# Editing an antibody Fv against 7,8-dihydroneopterin aldolase

Target, 7,8-dihydroneopterin aldolase from Chitinophagaceae: MVAVHLKELKFHAHHGLYAGEDLTGGPFEVNLSVWYEPESRIESLDQTINYVALFEIVKQRMEVKTALIETVAEDICATIKQDFPFVSKIELSIDKCSPPIENFSGKTGITMYKTFNRNV

Starting Fv: VH: QVQLVQSGAEVKKPGASVKVSCKASGYTGTMQFIHWVRQAPGQGLEWMGRIFFGEGDPKYAPRLQDRVTMTRDTSTSTVYMELSSLRSEDTAVYYCARDRSPRSPLVYWGQGTTVTVSS VL: DVVMTQSPLSLPVTLGQPASISCKSSQSLSGLPSLFKLNWFQQRPGQSPRRLIYELSKRDSGVPDRFSGSGSGTDFTLKISRVEAEDVGVYYCMQELESRITFGQGTRLEIK

Modelled complex:
């Protein structure tokens, strides 16, 4: 089993339910791990998962203003599975690095974990 | 198969607005970016903007951003492009086009909608 | 925005001969993913545009192998190894940077 990782991706994005979030945006951190089982020795890009392709999926979805980061995560995972049907697992976290919470010093976020049957 | 079917031809006077529709069928995917591209008679292609079908949130070409509005209706799988304050130079064929994926843009094209602006 | 400049703008070609269309960008497209967001489109007379080449050099389904794309930096090329009558039309390069798309001005291919 092989994993492809995108770690500590930084975005300025406009996700959230509160007015300040959708207008000015804020810092987000995304961590993604995508798992697959190679059928044979990997010799070409169509036998593996291109991490530039994963980055494009994440980046393009993060650029679309969305009320719930859960929705963002769901769309990213579904698109990865659609583009790479042989994927067996996805772990995706999306964190707000400066959440608009009074007296809060930290991050809030979600982790989405997807497991798929072998490409049937 | 994905198909994009656009509304019919329009004739408008200067200063009016036009709203063109584009209905998608056959495939609805998760990350659907629908683009609008226009082509004036005898001219090349001009990208007007795009909209994310799921959430809206359009992005417009800077030259058109003050006059173009893109919306969608998820219940009918339809996107709309509205261009206001029409001028004679807005006479063109207006196409909708859709990505297959983030690295595969503008794969599917509508048949085009002719908009004629004349006094 | 990135300006895409095509040459020639008019390309008369004898049937069976090769054709080459140049596209130059006002900014370097050498990094990833920008390099792989270079696309080529064909528009036959009276038809909607059709994508021919995506990811710089990959042919779309149903596109004959006589079409090939290449390039780097600011210089990109579409080649047709043997022009056929059905190849008549206008060819556009396209790039995407920061989710903004621009097309070249088009190259009109004709049989002379």
């Amino acid at each position: 089993m092989v994993a492809v990782h995108l770690k500590e991706l930084k975005f300025h994005a406009h996700h959230g339910l509160y007015a300040g979030e959708d207008l000015t945006g804020g810092p987000f951190e995304v961590n993604l791990s995508v798992w697959y089982e190679p059928e044979s020795r990997i010799e070409s890009l169509d036998q593996t998962i291109n991490y530039v392709a994963l980055f494009e999926i994440v980046k393009q979805r993060m650029e679309v203003k969305t009320a719930l980061i859960e929705t963002v995560a769901e769309d990213i995972c579904a698109t990865i599975k659609q583009d790479f049907p042989f994927v067996s697992k996805i772990e995706l976290s999306i964190d707000k690095c400066s959440p608009p919470i009074e007296n809060f010093s930290g991050k809030t976020g979600i982790t989405m974990y997807k497991t798929f049957n072998r490409n049937v | 198969q994905v198909q994009l079917v656009q509304s019919g031809a329009e004739v408008k006077k200067p200063g009016a607005s036009v709203k063109v529709s584009c209905k998608a069928s056959g495939y609805t995917g998760t990350m659907q970016f629908i683009h609008w591209v226009r082509q004036a008679p005898g001219q090349g292609l001009e990208w007007m903007g795009r909209i994310f079908f799921g959430e809206g949130d359009p992005k417009y070409a800077p030259r058109l951003q003050d006059r173009v509005t893109m919306t969608r209706d998820t219940s009918t799988s339809t996107v709309y492009m509205e261009l206001s304050s029409l001028r004679s130079e807005d006479t063109a064929v207006y196409y909708c086009a859709r990505d297959r994926s983030p690295r595969s843009p503008l794969v599917y094209w509508g048949q085009g909608t002719t908009v004629t602006v004349s006094s | 925005d990135v300006v895409m400049t095509q040459s020639p703008l008019s390309l008369p070609v004898t049937l069976g001969q090769p054709a080459s269309i140049s596209c130059k960008s006002s900014q370097s497209l050498s990094g990833l993913p920008s390099l792989f967001k270079l696309n080529w489109f064909q528009q036959r007379p009276g038809q909607s545009p059709r994508r021919l080449i995506y990811e710089l050099s990959k042919r779309d389904s149903g596109v004959p192998d006589r079409f090939s794309g290449s390039g780097s930096g600011t210089d990109f090329t579409l080649k047709i190894s043997r022009v056929e009558a059905e190849d008549v039309g206008v060819y556009y390069c396209m790039q995407e940077l920061e989710s903004r798309i621009t097309f070249g001005q088009g190259t009109r291919l004709e049989i002379k």

The site spanned helical stretches from Val52 to Glu63 and from Thr71 to Asp83, with the loop between them. VH covered Gln60, Arg61, Val64 and Thr79, while VL reached Val52, Glu56 and Glu63. Numbering is sequential along each chain. Binder residues are marked VH or VL, and unmarked residues belong to the target. All structures and binding effects were computed, and none was tested experimentally.

## The Arg61 patch and CDR-H3

The first variant put histidine in place of VH Phe52, alanine in place of VH Ser101 and leucine in place of VL Glu96. The phenylalanine had rested on Arg61 and Val64, while the serine grazed Asp83 and the glutamate Gln60. Predicted affinity fell sharply. Histidine kept Val64 but lost Arg61, and like charges drew close elsewhere; either may have contributed.

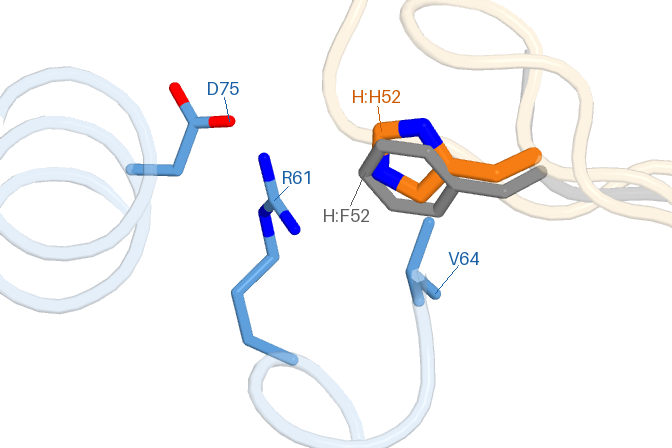
Histidine in place of VH Phe52 near Arg61, Val64 and Asp75, with the old side chain gray, the new one orange and target residues blue. Dashes in these pictures mark polar contacts in a single prediction; the text follows the consensus of the predictions, so the two can differ.

Next came glycine in place of VH Phe52, glutamine in place of VH Arg100, which had brushed Gln82, and alanine in place of VH Ser101. This variant scored far below the start and could not be placed reliably. Losing the ring over Arg61 and Val64 was one possible cause.

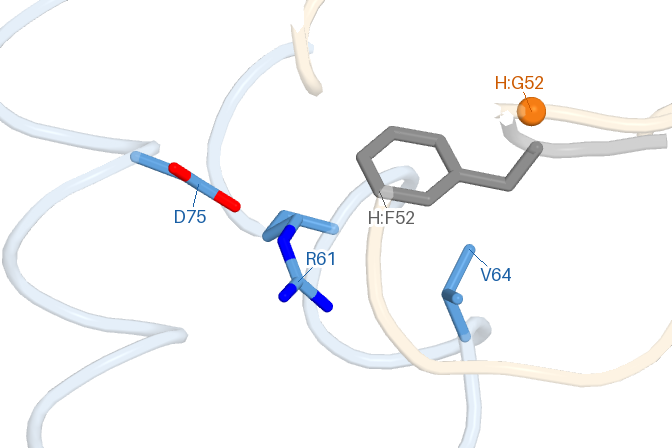
Glycine in place of VH Phe52, overlaid on the earlier pose near Arg61, Val64 and Asp75.

Glutamine in place of VH Asp99 changed a residue with no lasting target contact. The result was a better predicted binder and became the best design so far. Glutamine hydrogen-bonded to Gln60, probably helped by its longer, neutral side chain. Nearby, VH Arg100 settled against Gln82, while VH Glu55 lost its salt bridge to Arg61.

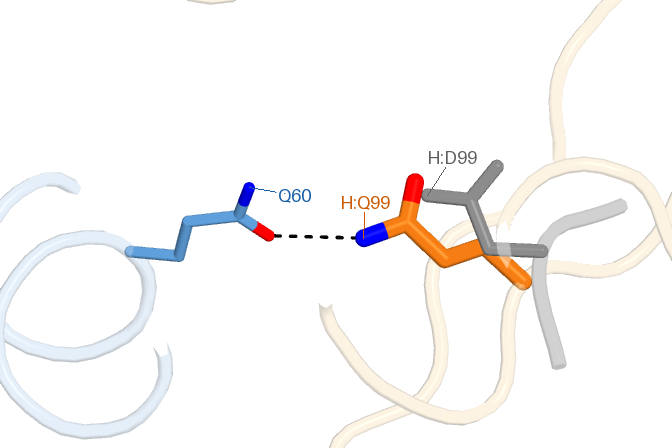
Glutamine in place of VH Asp99, beside Gln60.

On that background came lysine in place of VH Ser101, serine in place of VH Pro102 and lysine in place of VL Ser99. The original serines had hydrogen-bonded to Asp83 and Glu63, respectively, and the proline lay against Glu56, Ile57 and Gln60. The modelled interaction got weaker. VH Ser102 bonded to Asp83, apparently too little to offset losing the proline's packing, both original serine bonds and the bond from VH Gln99.

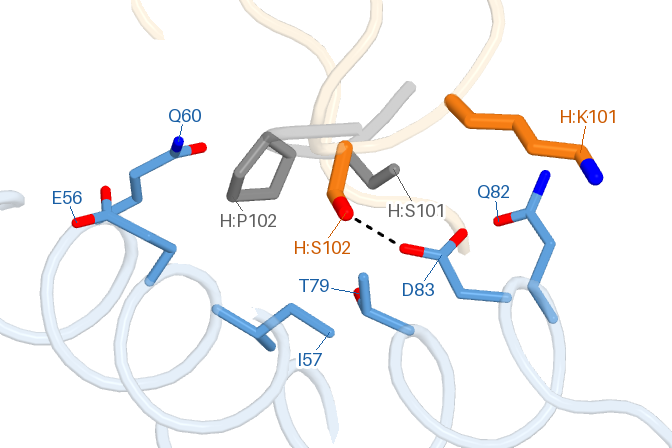
Serine in place of VH Pro102 and lysine in place of VH Ser101, near Glu56, Ile57, Gln60 and Asp83.

## Around Glu56, Arg61 and Asp83

Isoleucine in place of VH Phe52 was combined with aspartate in place of VL Pro33 and asparagine in place of VL Lys37. Both VL residues had met Glu56, the lysine through a salt bridge. Predicted affinity dropped steeply, and no dependable pose emerged. Adding an acid and removing a base beside Glu56 may have created repulsion, though the ring over Arg61 was also gone.

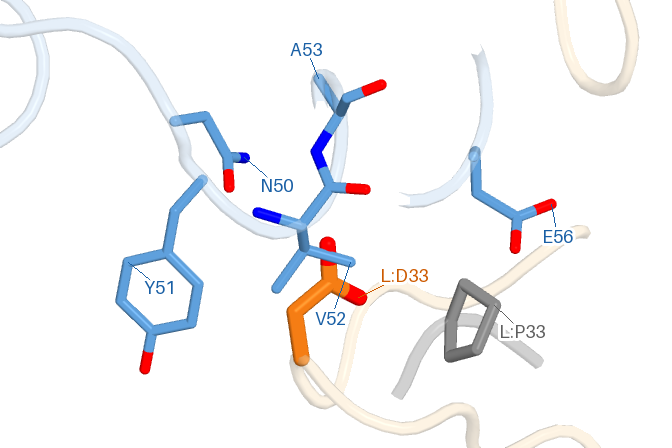
Aspartate in place of VL Pro33, overlaid on the earlier pose near Val52, Ala53 and Glu56.

Tyrosine in place of VH Ser101, the hydrogen-bond partner of Asp83, was tried alone. It gave a poorer predicted binder. The ring leaned on Asp83 without bonding to it, and VH Arg100 lost its packing against Gln82, suggesting that a small hydroxyl side chain fitted better.

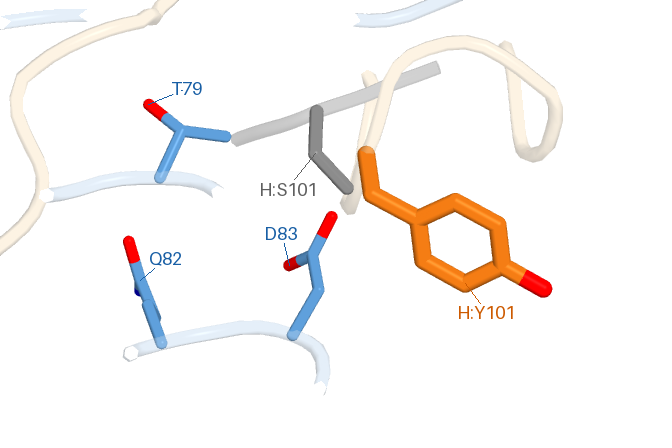
Tyrosine in place of VH Ser101, near Thr79, Gln82 and Asp83.

Tyrosine in place of VH Phe52 added a hydroxyl to the ring over Arg61 and Val64. Predicted affinity was about unchanged, and the edit was not kept. Tyrosine preserved the packing and hydrogen-bonded to Arg61 and Asp75, perhaps only repaying the cost of removing water from these polar groups.

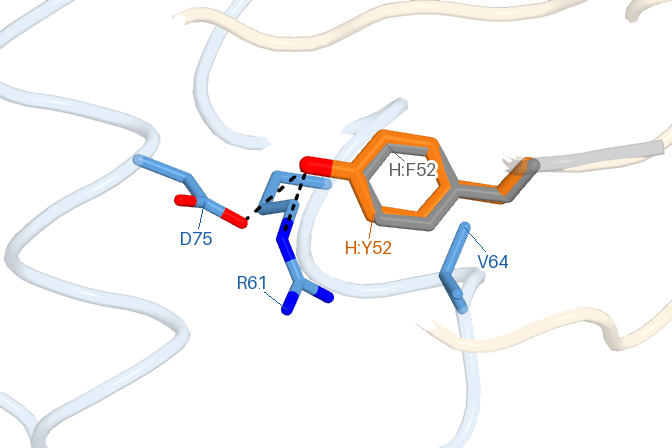
Tyrosine in place of VH Phe52, near Arg61, Val64 and Asp75.

Tyrosine in place of VH Phe52 returned with glutamine in place of VH Arg100 and tyrosine in place of VL Ser99. The arginine had lain against Gln82, and the serine had bonded to Glu63. This variant scored about level with the best design so far and was set aside. The bonds from VH Tyr52 and a new salt bridge from VL Glu98 to Lys59 may have balanced looser contact with Gln82 and the lost Glu63 bond.

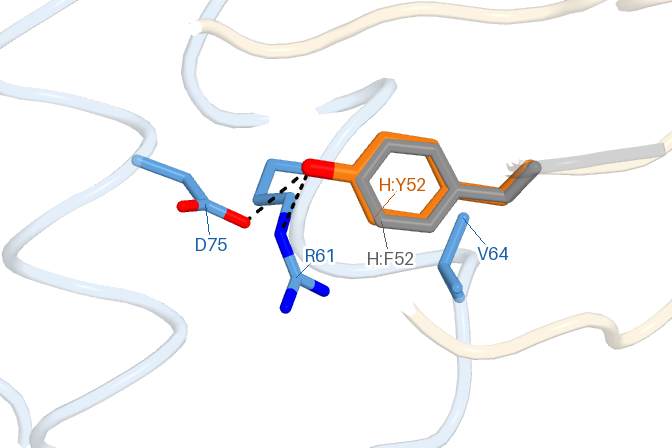
Arg61, Val64 and Asp75 around tyrosine in place of VH Phe52.

## The VH loops and CDR-L1

The next variant carried histidine in place of VH Thr30, arginine in place of VH Glu55 and glutamine in place of VH Pro102. Threonine had touched Ala78 and Gln82, glutamate Val64 and Thr66, and proline the helix around Ile57. The modelled interaction got much weaker. The Fv adopted a different pose, with the arginine pairing with Glu39 but close to Arg118. Together, the edits presumably spoiled the original fit.

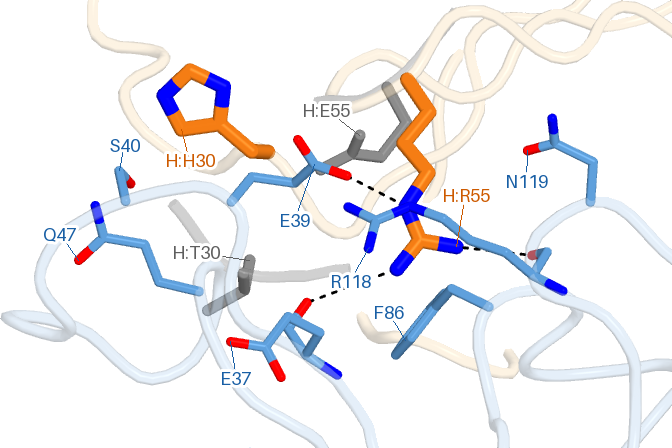
Arginine in place of VH Glu55 and histidine in place of VH Thr30 near Glu39, Ser40, Phe86 and Arg118, with the old binder overlaid on the new pose.

Valine in place of VL Pro33 altered a contact with Glu56. Predicted affinity held roughly steady, so proline stayed. Valine reached Val52 as well as Glu56, while VH Thr30 slipped off Ala78, possibly an even trade.

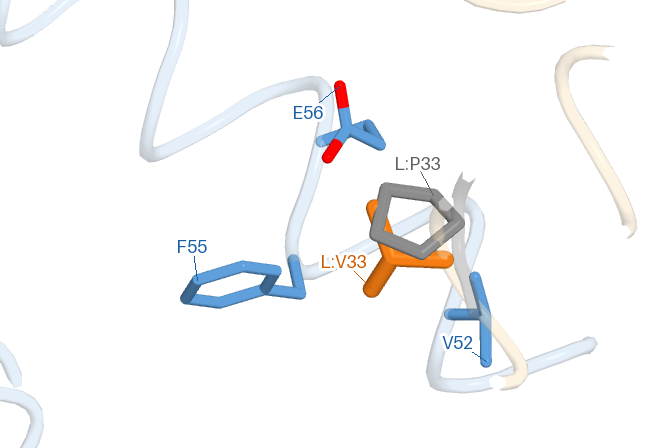
Valine in place of VL Pro33, near Val52, Phe55 and Glu56.

Aspartate in place of VH Thr30, leucine in place of VH Ser101 and tyrosine in place of VH Pro102 changed the partners of Gln82, Asp83 and the Ile57 patch, respectively. The variant scored below the best design so far. Leucine spread over Gln60, Arg61 and Thr79, and tyrosine reached Ala53, but aspartate found no stable partner. The new packing apparently did not compensate for the lost threonine and serine hydrogen bonds.

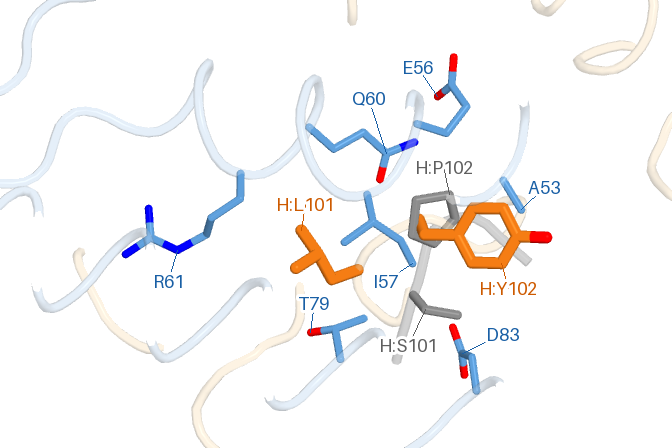
Tyrosine in place of VH Pro102 and leucine in place of VH Ser101, near Ala53, Ile57, Gln60, Arg61 and Asp83.

Valine in place of VH Met31 came with tyrosine in place of VH Phe52 and valine in place of VL Pro33. Methionine had touched Arg61 and Thr79, phenylalanine Arg61 and Val64, and proline Glu56. Predicted affinity rose, and all three edits were carried forward. VH Val31 met Asp75, VH Tyr52 bonded to Arg61 and Asp75, and VL Val33 covered Phe55 and Glu56. The latter two edits had been neutral alone, pointing to VH Val31 or the combination, but that valine was never tested separately.

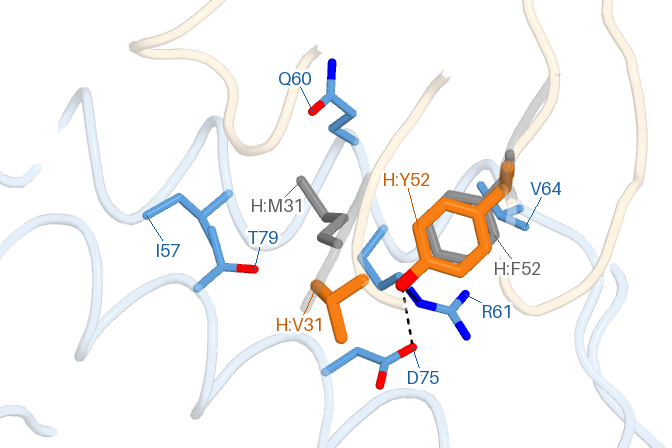
Tyrosine in place of VH Phe52 and valine in place of VH Met31, near Arg61, Val64, Asp75 and Thr79.

## The Val64 loop and the edges of the site

Aspartate in place of VH Glu55 shortened a side chain lying along Val64 and Thr66. The variant was a far poorer predicted binder, with no trustworthy pose. Since the charge was unchanged, reach or shape probably mattered.

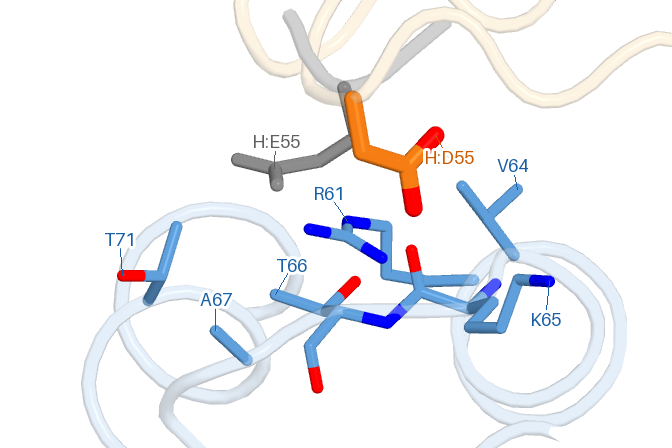
Aspartate in place of VH Glu55, overlaid on the earlier pose near Arg61, Val64 and Thr66.

Arginine in place of VL Phe36 replaced a ring then resting on Val52, Ala53 and Glu56. The modelled interaction was about as strong, and phenylalanine was retained. Arginine touched only Val52, so the contacts did not explain the tolerance.

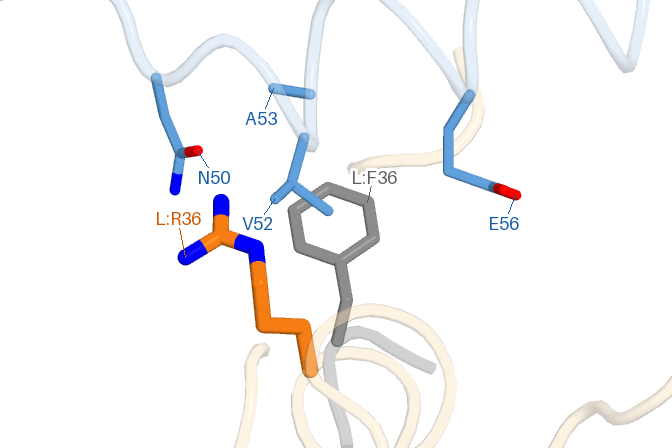
Arginine in place of VL Phe36, near Val52, Ala53 and Glu56.

Another variant had arginine in place of VH Ser101, valine in place of VL Phe36 and threonine in place of VL Glu96. The old residues had, in turn, bonded to Asp83, covered the Val52 patch and skimmed Gln60. It scored far below the best design so far. Arginine touched Asp83 without a salt bridge, neither new VL residue held a contact, and VL Ser99 lost its bond to Glu63. These losses may have added up.

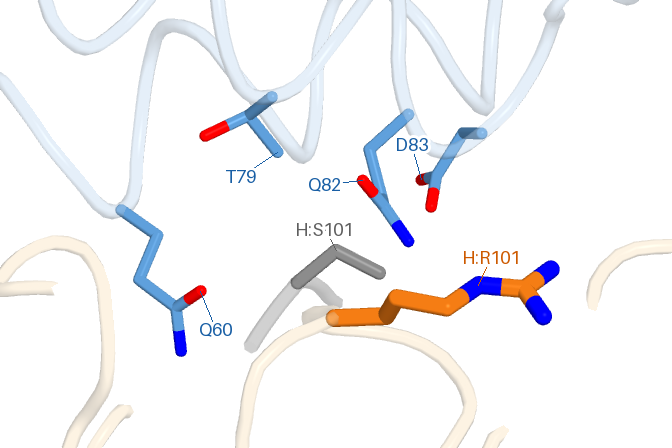
Arginine in place of VH Ser101, near Thr79, Gln82 and Asp83.

Histidine in place of VH Glu55, asparagine in place of VH Arg100 and methionine in place of VH Pro102 changed contacts with the Val64 loop, Gln82 and the Ile57 patch. Predicted affinity fell a long way. Histidine traded Val64 for Thr71, asparagine held Gln82 only through its own backbone, and methionine kept proline's partners. Lost packing at Val64 and Gln82 was a plausible cause, though no edit was isolated.

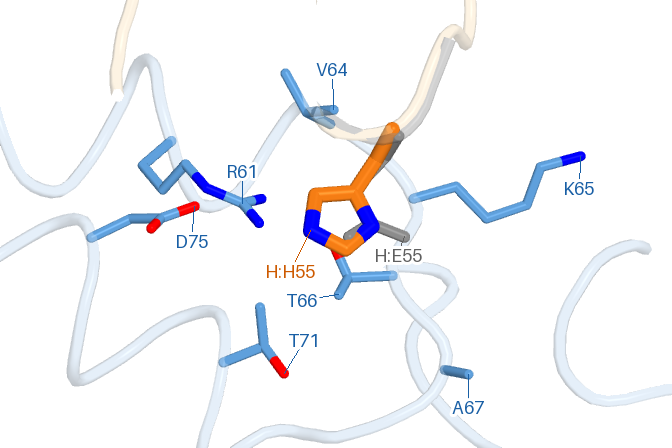
Histidine in place of VH Glu55, near Val64, Thr66 and Thr71.

## The whole interface

The best design overall, a better predicted binder than the start with a confidently modelled interface, carried VH Val31, VH Tyr52, VH Gln99 and VL Val33: VH: QVQLVQSGAEVKKPGASVKVSCKASGYTGTVQFIHWVRQAPGQGLEWMGRIYFGEGDPKYAPRLQDRVTMTRDTSTSTVYMELSSLRSEDTAVYYCARQRSPRSPLVYWGQGTTVTVSS VL: DVVMTQSPLSLPVTLGQPASISCKSSQSLSGLVSLFKLNWFQQRPGQSPRRLIYELSKRDSGVPDRFSGSGSGTDFTLKISRVEAEDVGVYYCMQELESRITFGQGTRLEIK

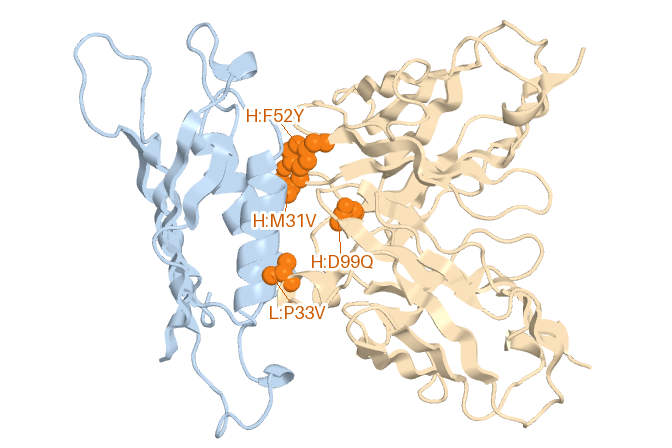
The final complex, with the target pale blue, the binder pale orange and side chains differing from the start as orange spheres.

The predictions favored an aromatic ring at VH position 52 over Arg61 and Val64, glutamate's length at VH position 55, and a small hydrogen-bond donor at VH position 101 facing Asp83. They preferred glutamine to aspartate at VH position 99, although its Gln60 bond was not evident in the final model. The valines at VH position 31 and VL position 33 helped as a set with VH Tyr52.

VH Pro102 against the Ile57 patch and the positive VL Lys37 beside Glu56 also looked worth keeping, though both were changed only alongside other edits. VL positions 33 and 36 tolerated some substitution. The clearest things to avoid were shortening VH Glu55 and adding bulk at VH Ser101; less certainly, the models also disfavored removing the six-membered ring at VH position 52 and placing negative charge beside Glu56.